User: The target is the PTS system N-acetylgalactosamine-specific/mannose-specific IIA component from Dielma fastidiosa: MANLLIVSHGNLAKEMTATARMIMGDFEGVHVLGLQADDHIETFYEKIKKECEQASDGLLILTDLAGGSPFIQASRCYYDMFERKTIEVVTGTNLAIVIECISQRAYKNVHELKELALSVGAGSIKSFEINKEVK

The starting binder is a nanobody: EVQLVESGGGVVQPGGSLRLSCAASGFFFAYYLMSWVRQAPGKGPEWVSAISILAGDTYYADSVKGRFTISRDNSKNTLYLQMNSLRPEDTALYYCAKDKPTGKPRSYDISSQGTLVTVSS

This is the structural model for those sequences.
């Protein structure tokens, strides 16, 4: 079963994972890394790389913001290791993506989980509508 | 407290159809992968089908592919199983289950009574 790594600025990854546990209960193989203001970027990269090395059944990396350091360093790990490790990287992560990927890991490999994340990300952002009631 | 109440079972002839419903309460239904599990007389539980949270992905055991359709209505906290082309071997007690985040079909907590489907001439 693929591992998940959520990588963000600050505490966002930690708080999204804590919220997922509140909603759906405990789970394994979901790890978090937060880049703090005074972190050394090369040390942060090494932490991501360690997670890539430890994942035996593939790793899906979910990052917060396109073009941010979490995404850049995760993409760097992908380029460094894609020939010998199964890695996928997705950015723009929201809570719907986290919950769906956690719930479907038993049914999808890491590549299929990437496609799920992209589909859920696009589809989960909705506006409120008042006048729809089905009886 | 998690509650799942199944309905829609009955007696049908081979080739017939039934639609099962499962009313859910006590948890955030819209945020869980849901499954149908059945138990034939004298046998252990058998996973039948699962449906994803928001993306509408569906999964089926080989024994029911093409005949059964799982669906959900998150606004009504209800899970459905449309069963077509029923066979005698589909005779079982049918349960809905909240899937555990670990994702193994056998890791369900089944605490409901289920709904009985009997397929016979």
């Amino acid at each position: 079963m693929a591992n998940l790594l959520i990588v963000s600025h600050g505490n966002l990854a930690k708080e999204m994972t804590a919220t997922a546990r509140m909603i759906m209960g405990d789970f394994e193989g979901v790890h978090v890394l937060g880049l703090q203001a005074d972190d050394h970027i090369e040390t942060f990269y090494e932490k991501i790389k360690k997670e890539c090395e430890q994942a035996s059944d593939g790793l899906l990396i979910l990052t917060d913001l396109a073009g941010g350091s979490p995404f850049i360093q995760a993409s760097r790990c992908y380029y460094d290791m894609f020939e010998r490790k199964t890695i996928e990287v997705v950015t723009g992560t929201n809570l719907a993506i986290v919950i769906e990927c956690i719930s479907q890991r038993a049914y999808k490999n890491v590549h299929e989980l990437k496609e799920l994340a992209l589909s859920v990300g696009a589809g989960s952002i909705k506006s409120f509508e008042i006048n729809k009631e089905v009886k | 407290e998690v509650q799942l109440v199944e309905s829609g079972g009955g007696v049908v002839q081979p080739g017939g159809s039934l639609r099962l419903s499962c009313a859910a309460s006590g948890f955030f239904f819209a945020y869980y992968l849901m499954s149908w599990v059945r138990q034939a007389p004298g046998k252990g539980p058998e996973w039948v089908s699962a449906i994803s949270i928001l993306a509408g992905d569906t999964y089926y055991a080989d024994s029911v592919k093409g005949r059964f359709t799982i669906s959900r209505d998150n606004s009504k906290n209800t899970l459905y199983l449309q069963m077509n082309s029923l066979r005698p071997e589909d005779t079982a007690l049918y349960y809905c289950a909240k899937d555990k985040p670990t994702g193994k079909p056998r890791s369900y907590d089944i605490s409901s009574q289920g709904t009985l489907v009997t397929v016979s001439s």

Where do they meet?

Reply: The target's site includes helix residues Ile23 and Met24, a helical stretch from Ala96 to Arg105, and loop residues Tyr107 and Lys108. Numbering is sequential along each chain, not by an antibody scheme. All structures and binding effects here are computed, and only experiments could confirm them.

User: The binder's Ala55 hydrogen-bonds through its backbone to the target's Glu100. What does Ala55Ser do?

Reply: This candidate ranks higher and becomes the reference, the design that later swaps build on and are compared with. Ser55 keeps the backbone bond and adds a hydrogen bond to target Gln104, although binder Ser52 stops packing against that residue. A small hydroxyl probably suits this polar patch.

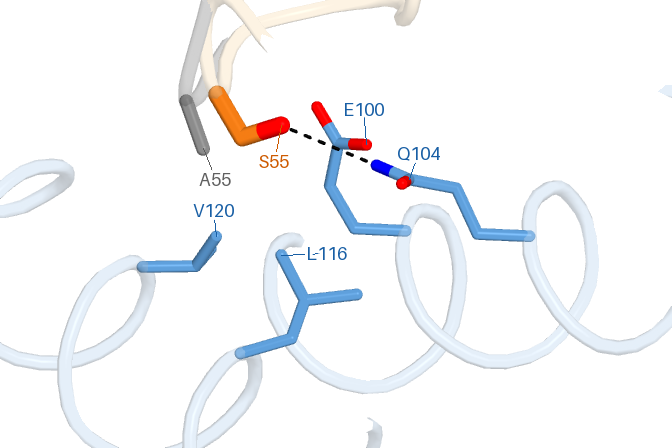
Ala55Ser near target Glu100 and Gln104, with the old side chain gray, the new one orange and target residues blue. The close-ups each come from a single predicted structure, whose polar contacts are dashed; the discussion ignores those that don't recur across predictions.

User: Binder Leu33 rests against target Ser103 and Tyr107, while Ser55 bonds to Glu100 and Gln104. What about Leu33Tyr with Ser55His?

Reply: The pair ranks far lower, and neither new residue can be placed reliably. Both are bulkier, so crowding is plausible, but their effects cannot be separated.

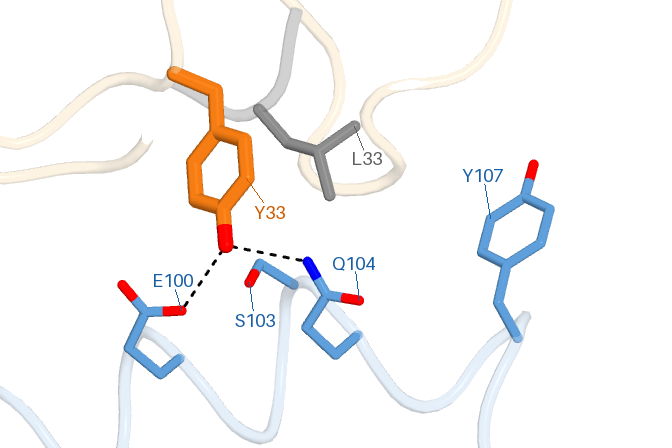
Leu33Tyr beside target Ser103, Gln104 and Tyr107.

User: Binder Tyr59 hydrogen-bonds to target Gln104 and lies against Tyr107. How does Tyr59Phe fare?

Reply: It ranks about the same, so the reference keeps tyrosine. Phenylalanine loses the hydrogen bond but touches target Gln104, Tyr107 and Lys108, and binder Ile53 gains a backbone bond to Glu100. These gains may offset the missing hydroxyl.

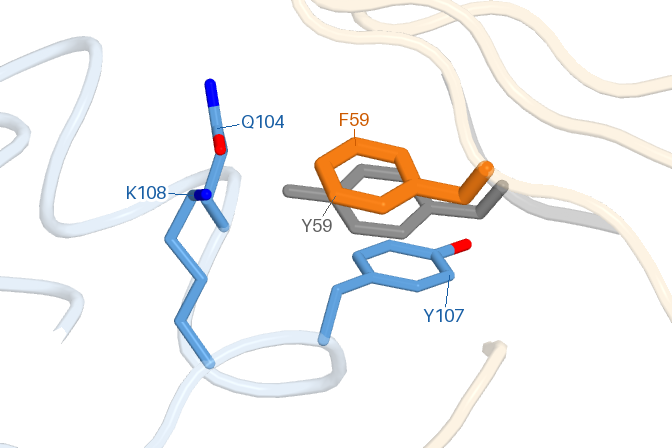
Tyr59Phe with target Gln104, Tyr107 and Lys108.

User: What about Leu33Thr, at the leucine touching target Ser103 and Tyr107?

Reply: The calculation strongly disfavors it and gives no dependable picture of its contacts. Threonine is shorter and more polar, so it may cover the target's aromatic ring poorly.

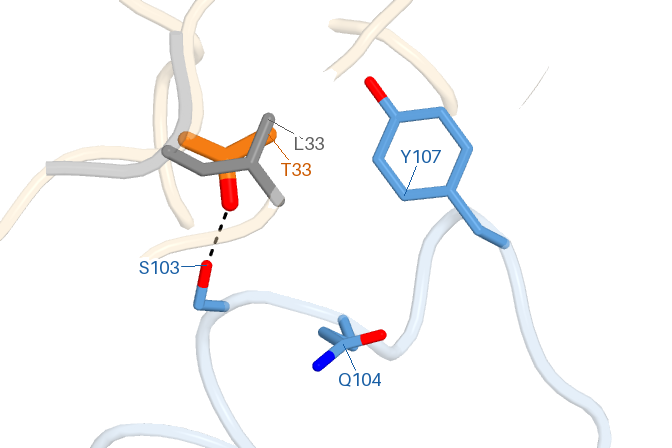
Leu33Thr near target Ser103 and Tyr107.

User: And Leu33Ile, against those same target residues?

Reply: That swap is expected to hurt. The resulting geometry is uncertain, but isoleucine matches leucine in size and greasiness while branching closer to the backbone, which suggests that shape matters here.

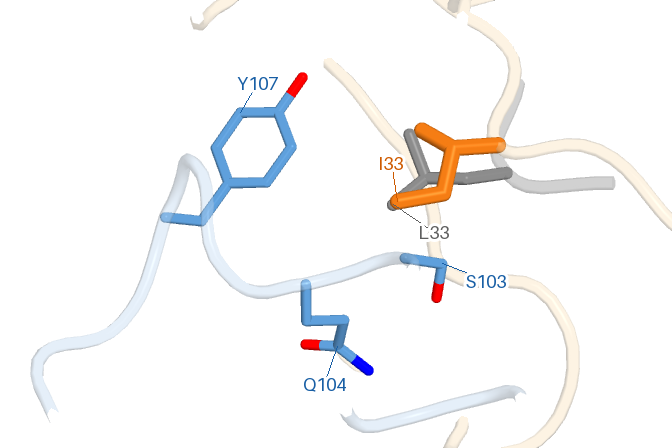
Leu33Ile alongside target Ser103 and Tyr107.

User: Binder Tyr31 contacts target Ile23, and Leu33 contacts Ser103 and Tyr107. What happens with Tyr31Glu plus Leu33Tyr?

Reply: Together they are predicted to diminish binding greatly, and no trustworthy arrangement emerges. A charge beside the target's nonpolar Ile23 could be costly, as could a large ring at binder position 33, but neither swap is tested alone.

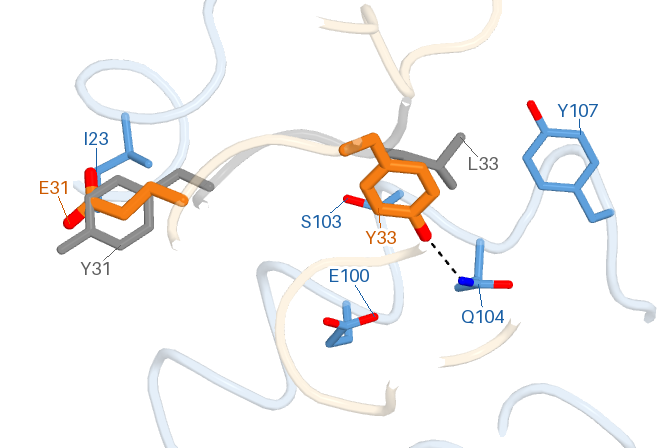
Tyr31Glu and Leu33Tyr with target Ile23, Ser103 and Tyr107.

User: Binder Asp57 forms a salt bridge with target Lys108. What does Asp57Val do?

Reply: It ranks lower. Where the valine sits is unclear, but an uncharged side chain cannot form that salt bridge, which is the likely cost.

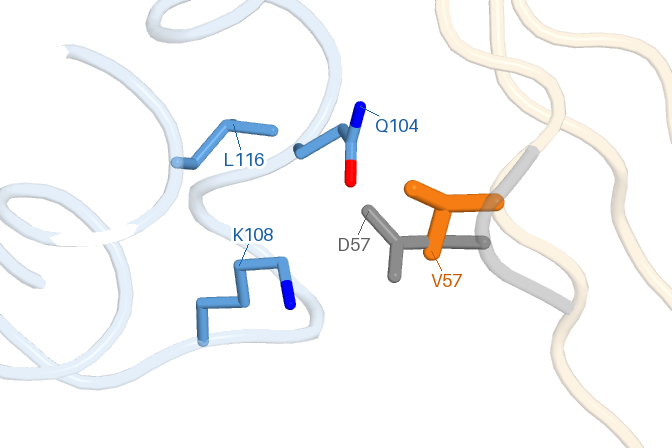
Asp57Val near target Gln104 and Lys108.

User: How does Leu33Val compare with the leucine lying on target Ser103 and Tyr107?

Reply: Valine is disfavored by the calculation, with its contacts unresolved. It is still nonpolar, but it branches early and may lack leucine's reach.

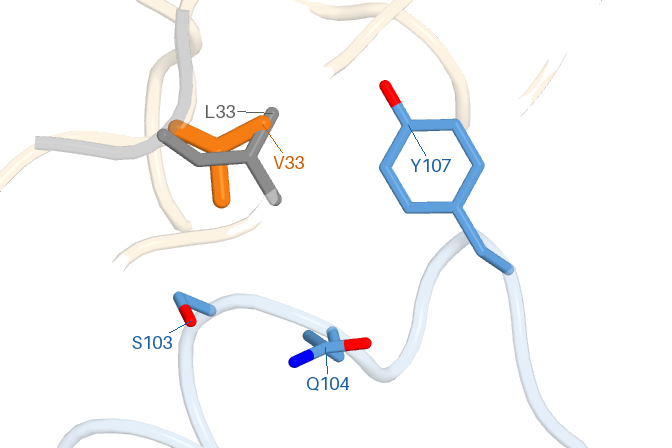
Leu33Val beside target Ser103 and Tyr107.

User: And Leu33Phe at that same contact?

Reply: This candidate ranks far lower. The ring has no reliable placement and may be too large. Since smaller, larger and differently branched residues all trail leucine, the spot seems to need a particular shape as well as nonpolar character.

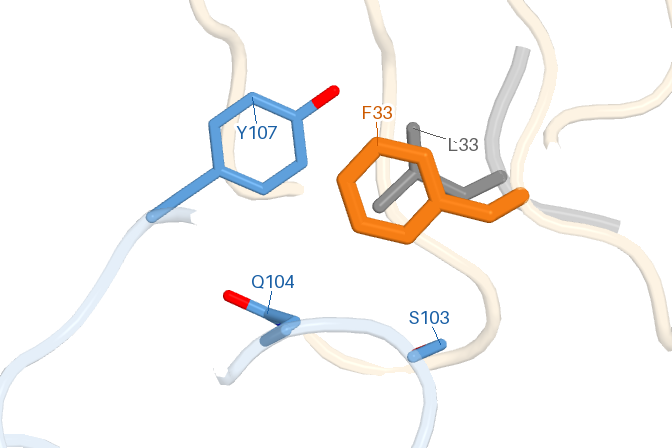
Leu33Phe with target Ser103 and Tyr107.

User: Binder Ile53 leans on target Ser103 in the reference. What about Ile53Gly?

Reply: It is predicted to boost binding and joins Ser55 in the reference. Gly53 only grazes target Glu100, but its neighbors gain: binder Ser52 now packs against and hydrogen-bonds to target Gln104, and Ser55 adds a bond to Glu100. Removing the side chain may let the loop settle more closely against the helix.

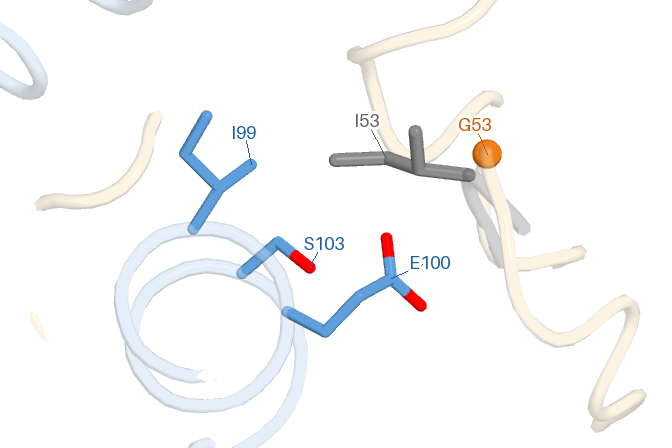
Ile53Gly near target Ile99, Glu100 and Ser103.

User: Binder Tyr59 now hydrogen-bonds to target Gln104 and Lys108 and touches Tyr107. What does Tyr59Leu do?

Reply: This swap is expected to hurt badly, and its modelled contacts are too uncertain to describe. Phenylalanine also lacks the hydroxyl yet holds level in the earlier reference, so the aromatic ring is probably what leucine fails to replace.

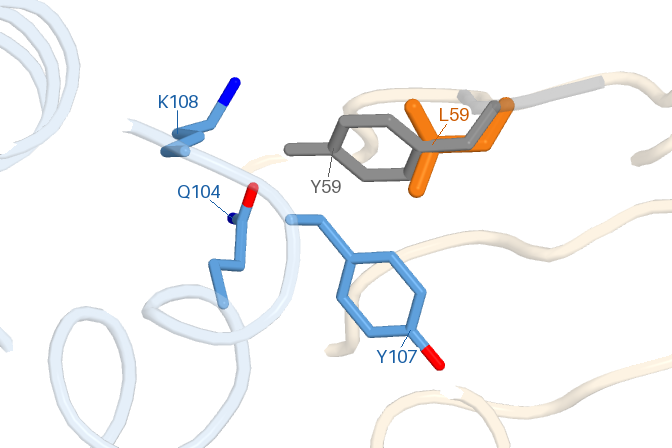
Tyr59Leu beside target Gln104, Tyr107 and Lys108.

User: What about Tyr31Phe, where the binder's tyrosine meets target Ile23?

Reply: The ranking is essentially unchanged, and the reference stays. Phe31 still meets Ile23, suggesting that this contact does not need the hydroxyl. Elsewhere, binder Arg106 loses its contact with target Tyr107.

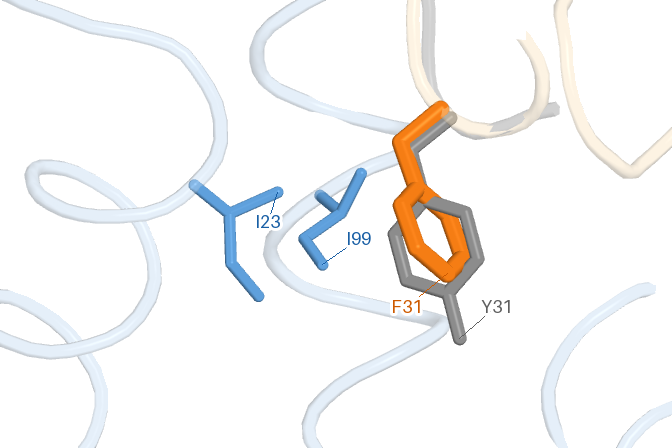
Tyr31Phe with target Ile23 and Ile99.

User: Binder Tyr31 touches target Ile23, while Tyr32 bonds to that residue's backbone and rests on Met24. What if Tyr31Phe comes with Tyr32Asn?

Reply: The candidate ranks far higher, and both swaps enter the reference. Phe31 and Asn32 keep the contacts you describe. Binder Lys98 gains a hydrogen bond to the backbone of target Met24, and Ser52 gains one to Glu100. Meanwhile, binder Tyr59 loses its bond to target Lys108, and binder Asp99 and Arg106 lose their contacts with Tyr107.

Because Tyr31Phe alone is neutral, Tyr32Asn probably drives the gain, at least alongside Phe31. The smaller residue may let the binder seat differently, though the contacts do not explain so large an effect.

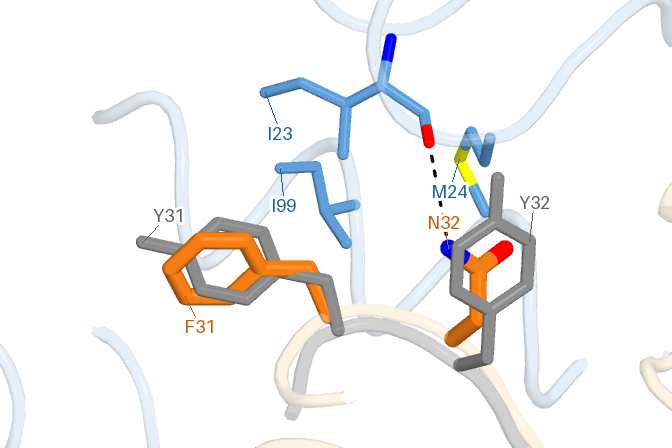
Tyr31Phe and Tyr32Asn near target Ile23, Met24 and Ile99.

User: Binder Leu54 packs against target Ala96 and Glu100, with a backbone bond to Glu100, and Ser55 bonds to Glu100 and Gln104. How does Leu54Tyr with Ser55Leu fare?

Reply: The calculation heavily disfavors the pair. Tyr54 keeps leucine's contacts and also reaches target Val120 and Ser124, while Leu55 touches Val120 but loses all of serine's hydrogen bonds. Binder Asp57 trades its salt bridge for a bond to target Gln104, and Asn32 stops packing against Met24. Added nonpolar contact apparently cannot repay the lost polar bonds, though neither swap can be blamed individually.

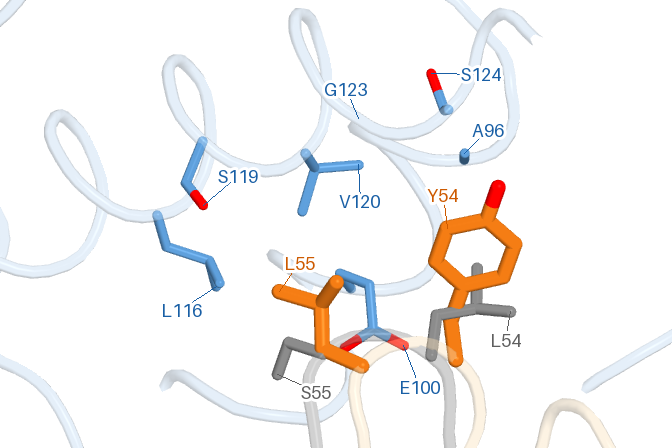
Leu54Tyr and Ser55Leu with target Ala96, Glu100, Val120 and Ser124.

User: And Leu54Asn alone, at the leucine on target Ala96 and Glu100?

Reply: It is predicted to diminish binding. Asn54 retains the backbone bond to Glu100 but loses the packing. Binder Ser55 gains packing against Glu100, yet Ser52 loses its bonds to Glu100 and Gln104, and Asn32 comes off target Met24. Leucine's nonpolar contact may help hold the loop in position.

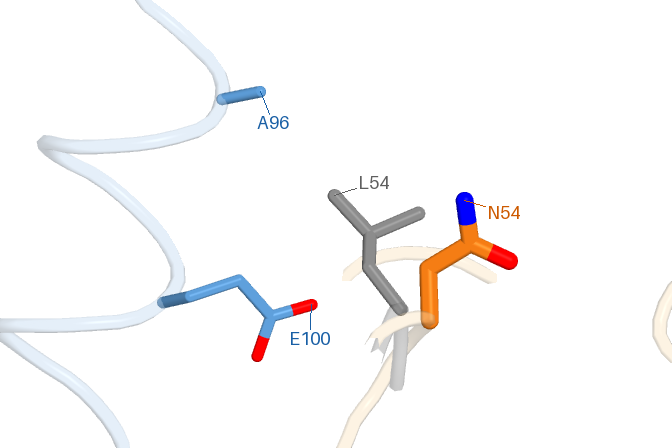
Leu54Asn beside target Ala96 and Glu100.

User: Which candidate ranks highest overall?

Reply: The one carrying Tyr31Phe, Tyr32Asn, Ile53Gly and Ala55Ser: EVQLVESGGGVVQPGGSLRLSCAASGFFFAFNLMSWVRQAPGKGPEWVSAISGLSGDTYYADSVKGRFTISRDNSKNTLYLQMNSLRPEDTALYYCAKDKPTGKPRSYDISSQGTLVTVSS

It ranks far higher than the start, and its interface is predicted with moderate confidence.

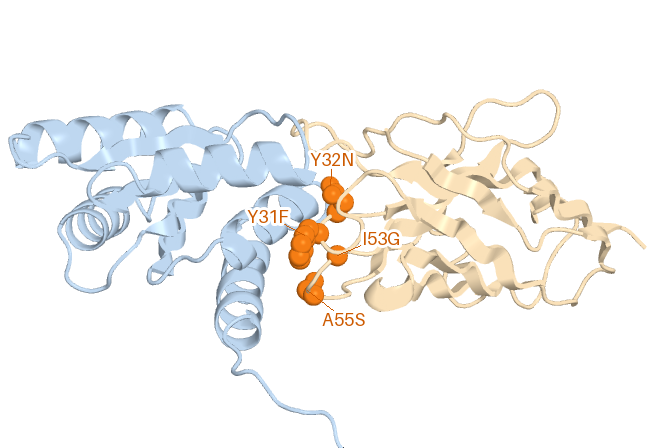
The whole final complex, with the target pale blue, the binder pale orange and side chains that differ from the start as orange spheres.

User: What does this target want from a binder?

Reply: Around the target's Glu100 and Gln104, the predictions favor a binder loop with small hydrogen-bonding residues at 52 and 55, glycine at 53, and a nonpolar Leu54 reaching target Ala96. Around the target's Tyr107, they favor leucine at binder position 33 and an aromatic ring at 59, with an acidic Asp57 facing target Lys108. At the target's Ile23 and Met24, they favor a ring at binder position 31 and a compact asparagine at 32 that bonds to the backbone.

They disfavor changing the size or branching of Leu33, removing the ring at 59 or the charge at 57, making 54 small and polar, and enlarging 54 and 55 together at the expense of the loop's hydrogen bonds.